# Shaping a minibinder for a DUF3828 domain-containing protein

The target is a DUF3828 domain-containing protein from the FCB group of bacteria, possibly a single domain of it: MRGMALFGIVLLFSVSAFSNDARSEAMIRTEVQLFMEALKNGDGVSAAMHFSSEAMVQVNAMLNSVKQSFERDPESTLRRLSNAGYTVDTEVLEDWQVADYLAETLSLPMISARYAPYELNIISVSIDGRSAVVDMIFRTAAGAEIPQEALLDYENDLWKISSFMGITAFP

The starting binder has 69 residues: RRFRRLRRLFRRLASSDDSDIRRLPKVAAFEYDRIRRYYVKHGGSDEDVEEVLSHHFFIPIVFFRPLLD

Backbone model:
């Protein structure tokens, strides 16, 4: 009994370990697909939820630059935000958190207009511990294929985007 | 043609009076050169490279626009 029970337990653990990698890849594919769907639908709130804490630090640096610009020249800064398509006034801007700024940015009509006709094809997912790389292709309406890469980190039981489409290419 | 707009944007960022804004193009310029070299090396046409670069920098450019005149 002990020998057979131990073999059964070991086999179950081995299957669970293999299933965890396959589960992680499925989660990663789903995260990238849901993020792209949100962008294409103009749903920047949903899109923003897919980013890691590390990516949010990068976006916060951009928000801080916007707020510093506002402190120096409020009228000019509000005009530039309006010209870029944001709907903000002084009160809204002062209360912005990094998640609000990211969600409003990803909700801009110019973003969904750009990506709505694109088709996403995930080519491969490479997992190394708590990090992952996703290689994919965007296919445009004209049929051009644009290679893309997303980096993800495992964070709080979820796979989160740490770099994609240049979003963490900020300072 | 689209490269001209991107290069003009980076020149404007680099010429800003704000030192924090001046630093923003460095990371983008690194990614720009890396991506261009990769696709040129693997036989991409200039038009293919231009399309890929315009896509790669599209969202960062949206973030930059409120920091520019």
């Amino acid at each position: 009994m002990r020998g057979m029970a131990l073999f059964g337990i070991v086999l179950l653990f081995s299957v669970s370990a293999f299933s965890n990698d396959a589960r992680s890849e499925a989660m990663i594919r789903t995260e990238v697909q849901l993020f792209m769907e949100a962008l294409k639908n103009g749903d920047g709130v949903s899109a923003a939820m897919h980013f890691s804490s590390e990516a949010m630090v990068q976006v916060n640096a951009m928000l801080n630059s916007v707020k510093q610009s506002f402190e120096r020249d409020p009228e000019s800064t509000l005009r530039r935000l309006s010209n870029a398509g944001y709907t903000v006034d002084t009160e809204v801007l002062e209360d912005w958190q990094v998640a609000d700024y990211l969600a409003e940015t990803l909700s801009l009509p110019m973003i969904s207009a750009r990506y709505a006709p694109y088709e996403l094809n995930i080519i491969s997912v490479s997992i190394d511990g708590r990090s992952a790389v996703v290689d994919m292709i965007f296919r445009t309406a004209a049929g051009a294929e644009i290679p893309q890469e997303a980096l993800l980190d495992y964070e709080n039981d979820l796979w989160k985007i740490s770099s994609f489409m240049g979003i963490t290419a900020f300072p | 043609r689209r490269f001209r707009r991107l290069r003009r944007l980076f020149r404007r960022l680099a010429s800003s009076d704000d030192s924090d804004i001046r630093r923003l193009p460095k990371v983008a310029a690194f990614e720009y050169d890396r991506i261009r070299r990769y696709y040129v090396k693997h036989g991409g046409s200039d038009e293919d490279v231009e399309e890929v670069l315009s896509h790669h920098f599209f969202i960062p450019i949206v973030f930059f626009r409120p920091l520019l005149d």

The site combines target helices bearing M62, Y101, I111 and Y115, a strand running from I146 to E149, and a loop from M165 to P171. All structures and outcomes here come from computer modelling, not from experiments. Each round changes the binder and is compared with the parent, the leading design at that point.

## The third helix and its surroundings

Round 1: what happens with F63Q and L68F?

Prediction: The variant ranks lower, and the parent stays. In the parent, F63 rests against target Y101, L102, T105 and F170, while L68 only grazes target R80. The variant cannot be placed reliably. A polar amide may suit that largely hydrophobic patch poorly, though the changes are not tested separately.

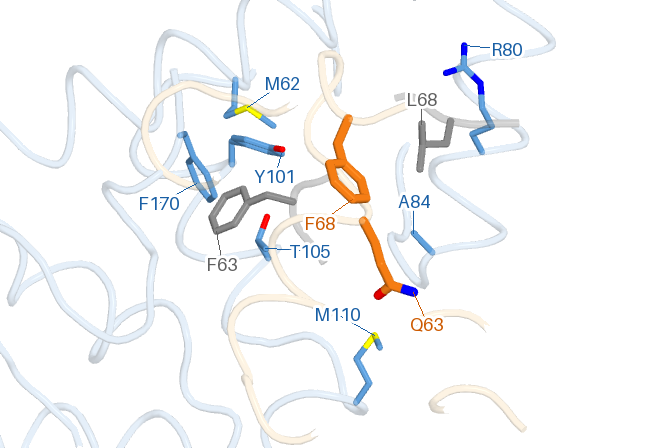
F63Q and L68F, laid onto the parent's pose near target Y101, T105 and R80, with old side chains gray, new ones orange and target residues blue. These views use one predicted model apiece and draw its polar contacts as dashes; the text goes by what most predictions agree on, which may be fewer bonds.

Round 2: how do H55A, F63M and P66V fare?

Prediction: The effect is strongly positive, and this becomes the parent. H55 lay against target Y118 and I146; the smaller A55 hydrogen-bonds to target Y115 through its backbone. M63 keeps target Y101 and T105 and reaches M62, perhaps because a flexible hydrophobic chain fits more easily than a ring. V66 retains proline's contacts with target R80 and L81. No single change can claim the gain.

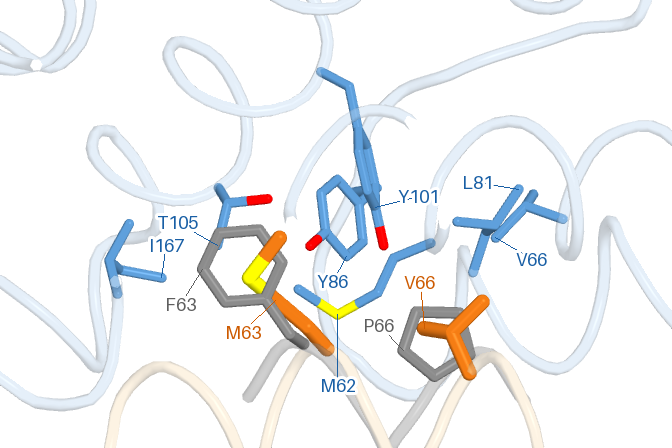
F63M and P66V beside target M62, L81, Y101 and T105.

Round 3: what about V27L, I59V and F64P?

Prediction: The result is far inferior by the score and is dropped. V27 touched target P171, F64 touched target M62, and I59 nestled among target residues including L106, I111, Y115 and M165. The variant's placement is uncertain. Valine may underfill that pocket, or the new proline may distort the helix.

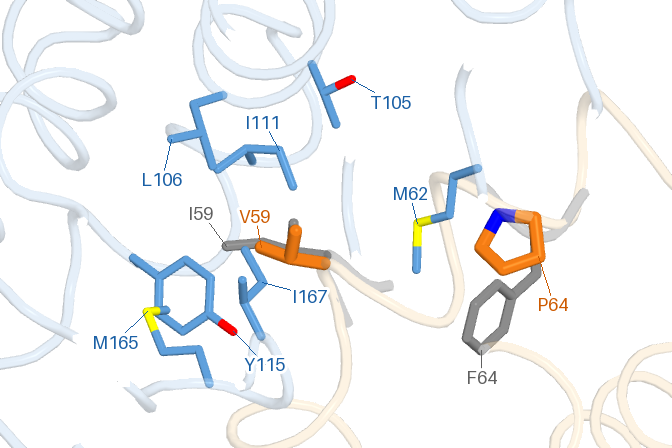
I59V and F64P with target M62, L106, I111, Y115 and M165.

Round 4: do P25G, A28N, P60V and D69E make a difference?

Prediction: Predicted affinity is higher, and all four carry forward. V60 keeps proline's contact with target G166 but loses M165, and N28 newly brushes target Q58 and G166. Position 25 stays clear of the target, and 69 still just skims target R80. Binder H56 gains a hydrogen bond to target Q148. Replacing prolines may relax the helices, but the cause is not isolated.

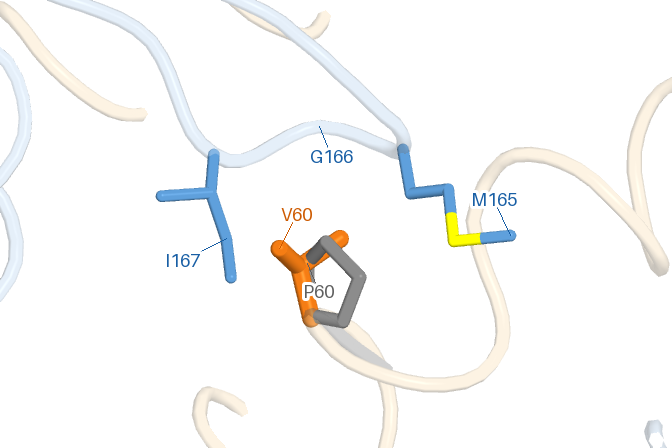
P60V against target M165, G166 and I167.

## The tail and the central contacts

Round 5: what do R65E and E69D do?

Prediction: The ranking is essentially unchanged, so the parent stays. D69 forms a salt bridge with target R80, which E69 only approached, and position 65 stays marginal with either charge. An ion pair at the interface's edge may add little because water competes for it.

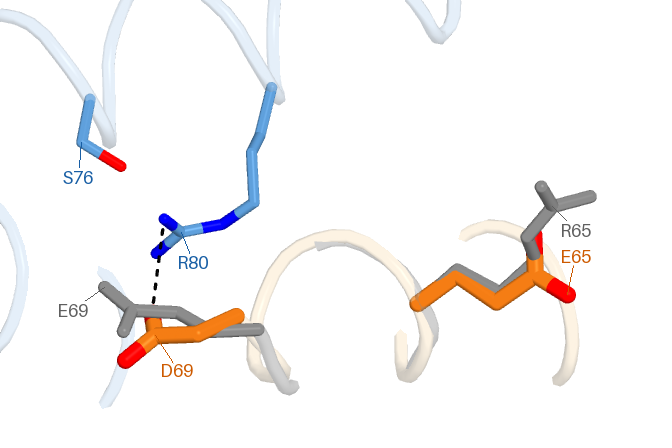
R65E and E69D near target S76 and R80.

Round 6: how does the design respond to I59L, M63L, F64V and L68A?

Prediction: The set is predicted to be harmful and is not kept. L59 loses target I111 and Y115 while gaining I167 and a backbone hydrogen bond with M165. L63 and V64 preserve their predecessors' contacts, and A68 comes just within reach of target R80. Binder A55 loses its bond to target Y115, and binder R34 its salt bridge to target E149. The helix seems to shift toward the target's loop.

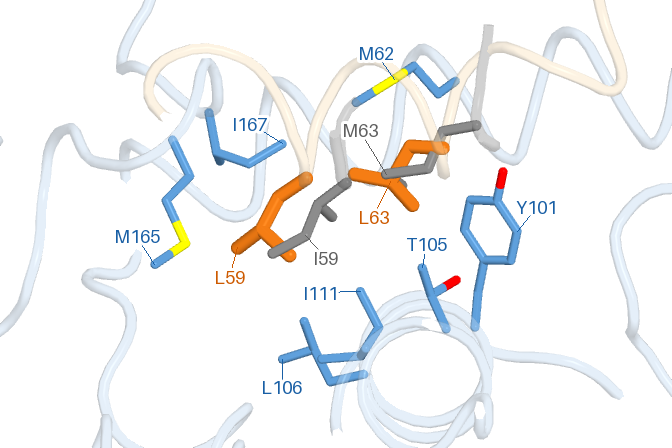
I59L and M63L among target M62, Y101, L106, I111 and M165.

Round 7: what follows from D18S, R23A, I59L and L67Y?

Prediction: The variant ranks much lower and is discarded. S18 loses a faint contact with target Q68, and A23 hardly reaches target F170, where arginine rested. Y67 hydrogen-bonds to target S65 but gives up target V66. L59 again leaves target I111 and Y115, hinting that side-chain shape matters here, although I59L is never tried alone.

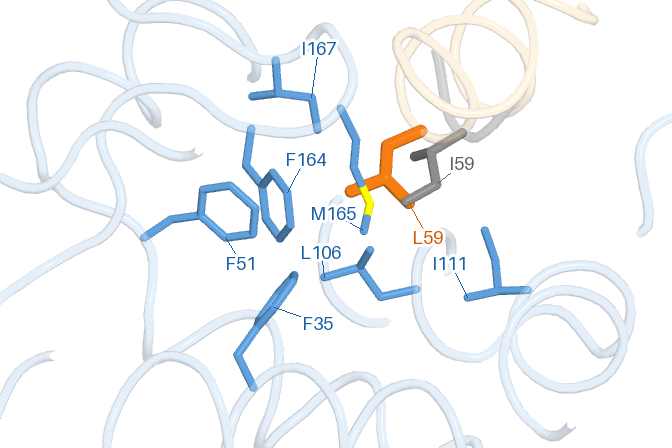
I59L with target L106, I111, M165 and I167.

Round 8: where do R34Y, V52T, A55R and V62A lead?

Prediction: Predicted affinity is far lower, so the parent stands. In the parent, R34 pairs with target E149, V52 touches target I146, A55 sits by target Y115, Y118 and I146, and V62 meets target M110. The model finds no dependable arrangement for the variant. Losing a charge pair and crowding position 55 are both plausible causes.

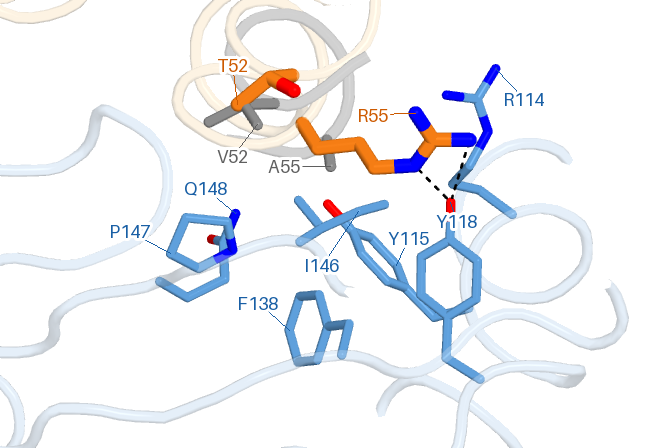
A55R and V52T near target Y115, Y118 and I146.

## Around target M62 and R114

Round 9: what is the effect of F64L and L67F?

Prediction: The pair is superior by the score and becomes the parent. L64 holds the contact phenylalanine made with target M62. F67 keeps target S65 and V66 and adds M62, while binder V66 now meets target V66. Moving the ring about one turn along the helix may cover this hydrophobic surface better.

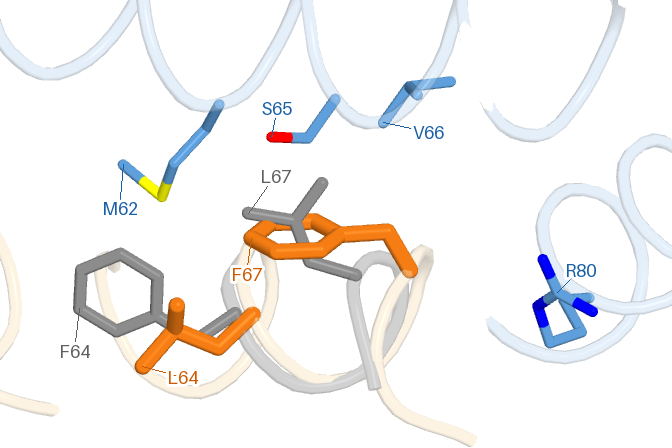
F64L and L67F against target M62, S65 and V66.

Round 10: what does I21Y do alone?

Prediction: Its effect is negative, and I21 stays. Isoleucine brushed target A61 and S65, whereas tyrosine rests more fully on S65. The contacts do not explain the drop.

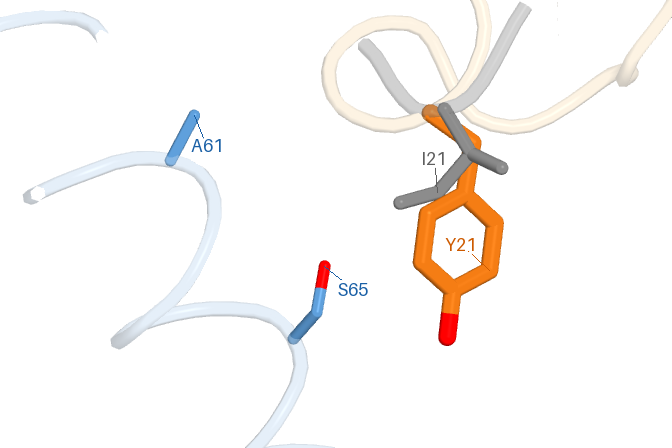
I21Y beside target A61 and S65.

Round 11: how do R23W, L24Q and F58Q compare?

Prediction: They look harmless but bring no gain, and the parent remains. W23 moves from target F170 to P171. Q24 keeps target M62 and trades F170 for hydrogen bonds to target Q58 and the G166 backbone. Q58 on the binder loses target M110 and I111 but stays beside Y115 and hydrogen-bonds to R114. New polar contacts may offset the lost hydrophobic ones.

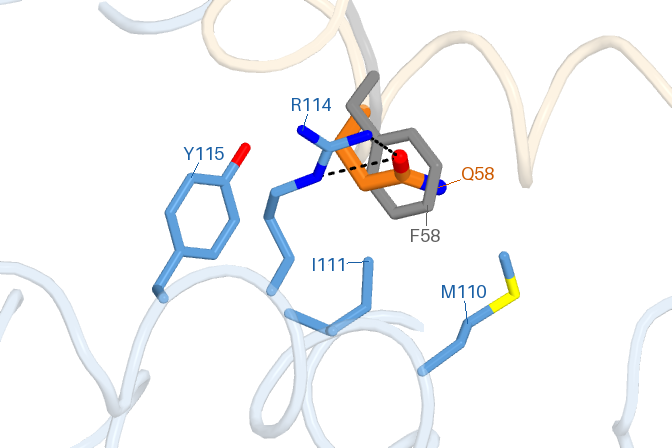
F58Q with target M110, I111, R114 and Y115.

Round 12: what happens with L64N?

Prediction: It ranks lower and is left behind. Leucine lay against target M62, which asparagine scarcely reaches, and binder F67 loses that methionine too. Since phenylalanine, valine and leucine all make this contact, position 64 appears to need a hydrophobic side chain.

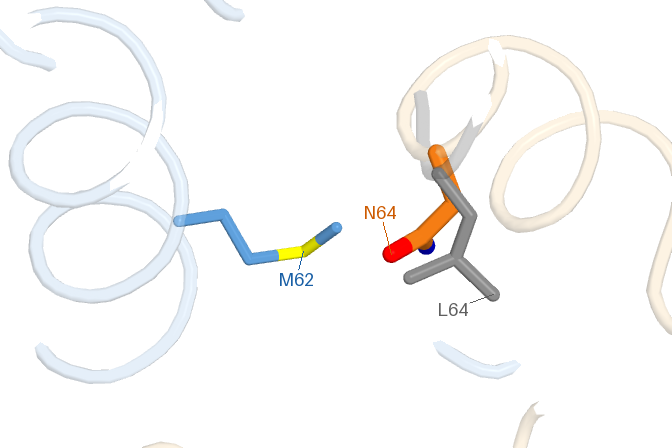
L64N next to target M62.

Round 13: what comes of I21L, R23L, F58D and E69W?

Prediction: The combination is predicted to be very harmful, and the parent holds. L21 settles on target A61 and M62, L23 keeps target F170, and W69 drifts from target R80. D58 forms a salt bridge with target R114 and a hydrogen bond to Y115, but loses M110 and I111. Binder A55 also loses its bond to target Y115. A charge may be costlier here than neutral glutamine, though the other changes could contribute.

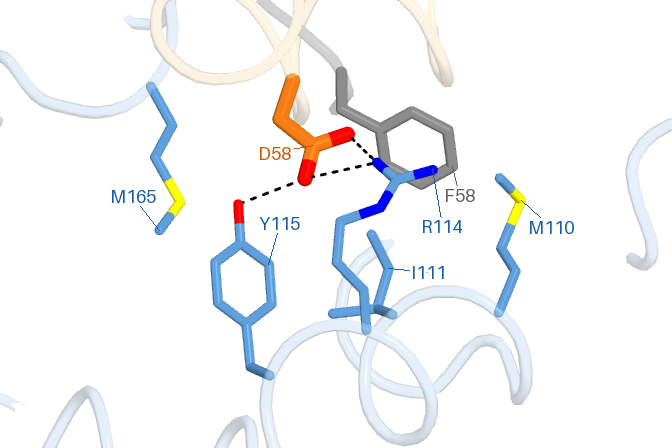
F58D among target M110, I111, R114 and Y115.

Round 14: what about L24I?

Prediction: The change is predicted to be helpful and carries forward. I24 keeps leucine's contacts with target M62 and F170 and adds A61. Elsewhere, binder V52 shifts from target I146 to P147, and binder F58 loses target M110. Branching closer to the backbone probably suits the space between the target's helix and loop.

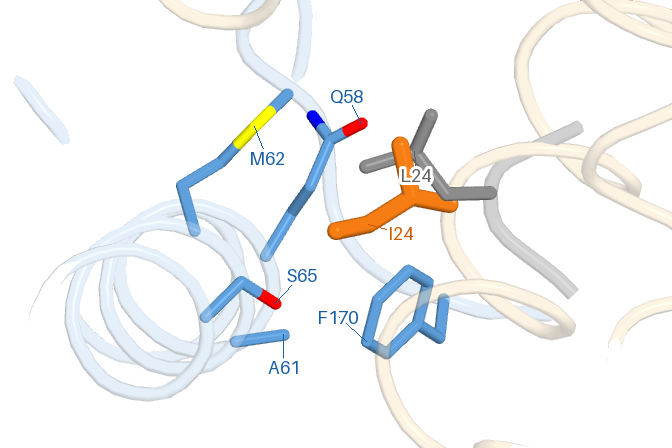
L24I between target A61, M62 and F170.

## The strand edge and the Y115 pocket

Round 15: do V52A and R65S matter?

Prediction: The effect is roughly neutral, so neither is adopted. V52 touched target P147 and made a backbone hydrogen bond to Q148; A52 only skims target I146 and Q148. Position 65 remains peripheral. Binder E51 gains a salt bridge to target R114 and a hydrogen bond to Y118, which may compensate.

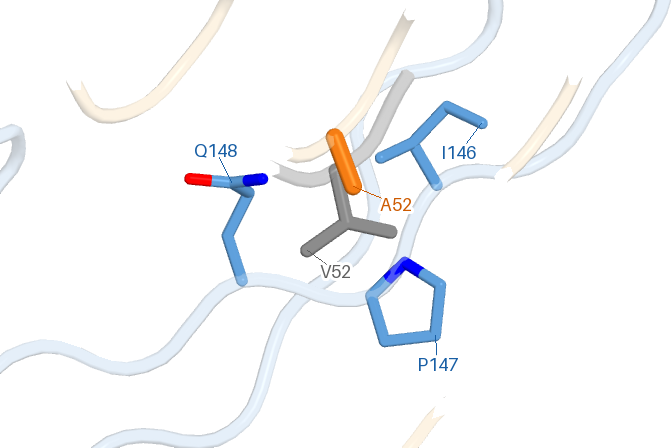
V52A by target I146, P147 and Q148.

Round 16: how do F57L, F58L and L68V perform?

Prediction: The variant is inferior by the score and is set aside. L58 touches target I111, R114 and Y115 just as phenylalanine did. L57 edges toward target M165 and G166, and V68 withdraws from target R80. Farther away, binder R23 and I24 both lose target F170, which may matter more than the local differences.

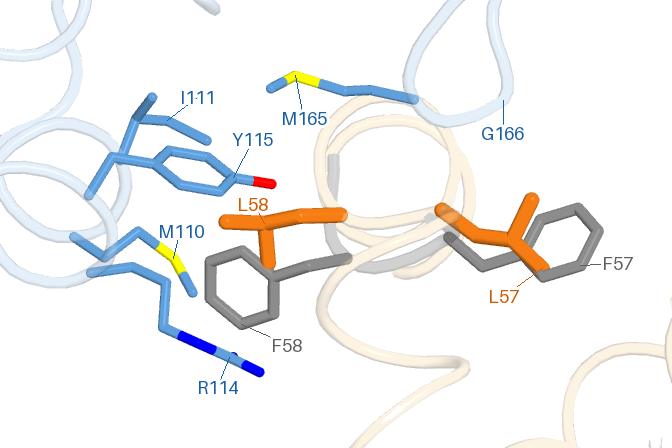
F57L and F58L near target I111, R114, Y115 and M165.

Round 17: what results from L53M, S54N and I59P?

Prediction: Predicted affinity is lower, and the parent is retained. Position 53 stays off the target, and N54 loses serine's hydrogen bond to target R114. P59 keeps isoleucine's neighbours, but binder H56 loses its hydrogen bond to the target G166 backbone. Proline lacks a backbone NH and may disturb this stretch of helix.

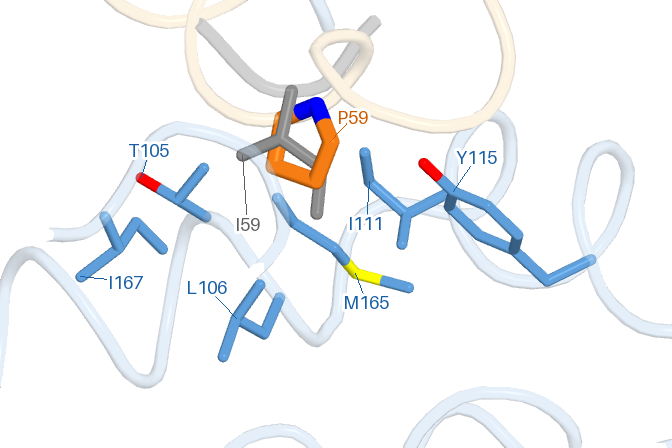
I59P among target L106, I111, Y115 and M165.

## What the target wants

The best design, from round 14, ranks far higher than the start and has a confidently predicted interface: RRFRRLRRLFRRLASSDDSDIRRIGKVNAFEYDRIRRYYVKHGGSDEDVEEVLSAHFFIVIVMLRVFLE

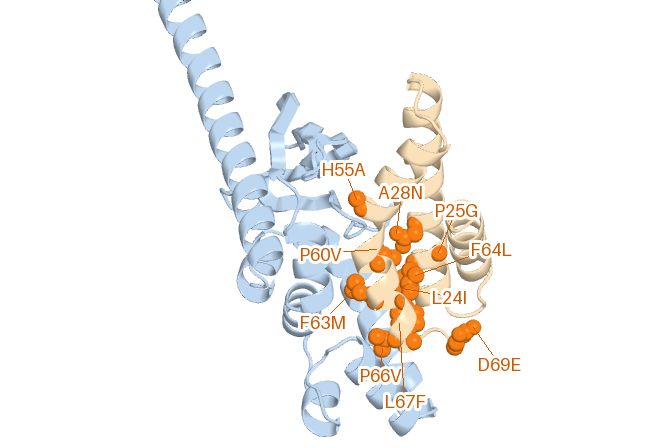
The final complex, with the target pale blue, the binder pale orange and side chains that differ from the start as orange spheres.

The predictions favor a hydrophobic core built around target M62, covered by binder I24, M63, L64 and F67. Single changes give the clearest evidence: isoleucine over leucine at 24, leucine over asparagine at 64, and isoleucine over tyrosine at 21.

Combined changes suggest keeping I59 in the pocket of target L106, I111, Y115 and M165, since every variant replacing it ranks lower. They also favor small alanine at 55, flexible methionine at 63, and phenylalanine at 58, where glutamine appears tolerable. Around this core, binder R34 pairs with target E149, while binder S54 and H56 hydrogen-bond to target R114 and G166. Binder positions 52 and 65 seem more forgiving.

The predictions argue against polar side chains at 63 and 64, arginine at 55, aspartate at 58 and proline at 59 or 64, though most of these appear only alongside other changes. Variants that add salt bridges to target R80 or R114 show no predicted gain, so hydrophobic fit looks like the better priority.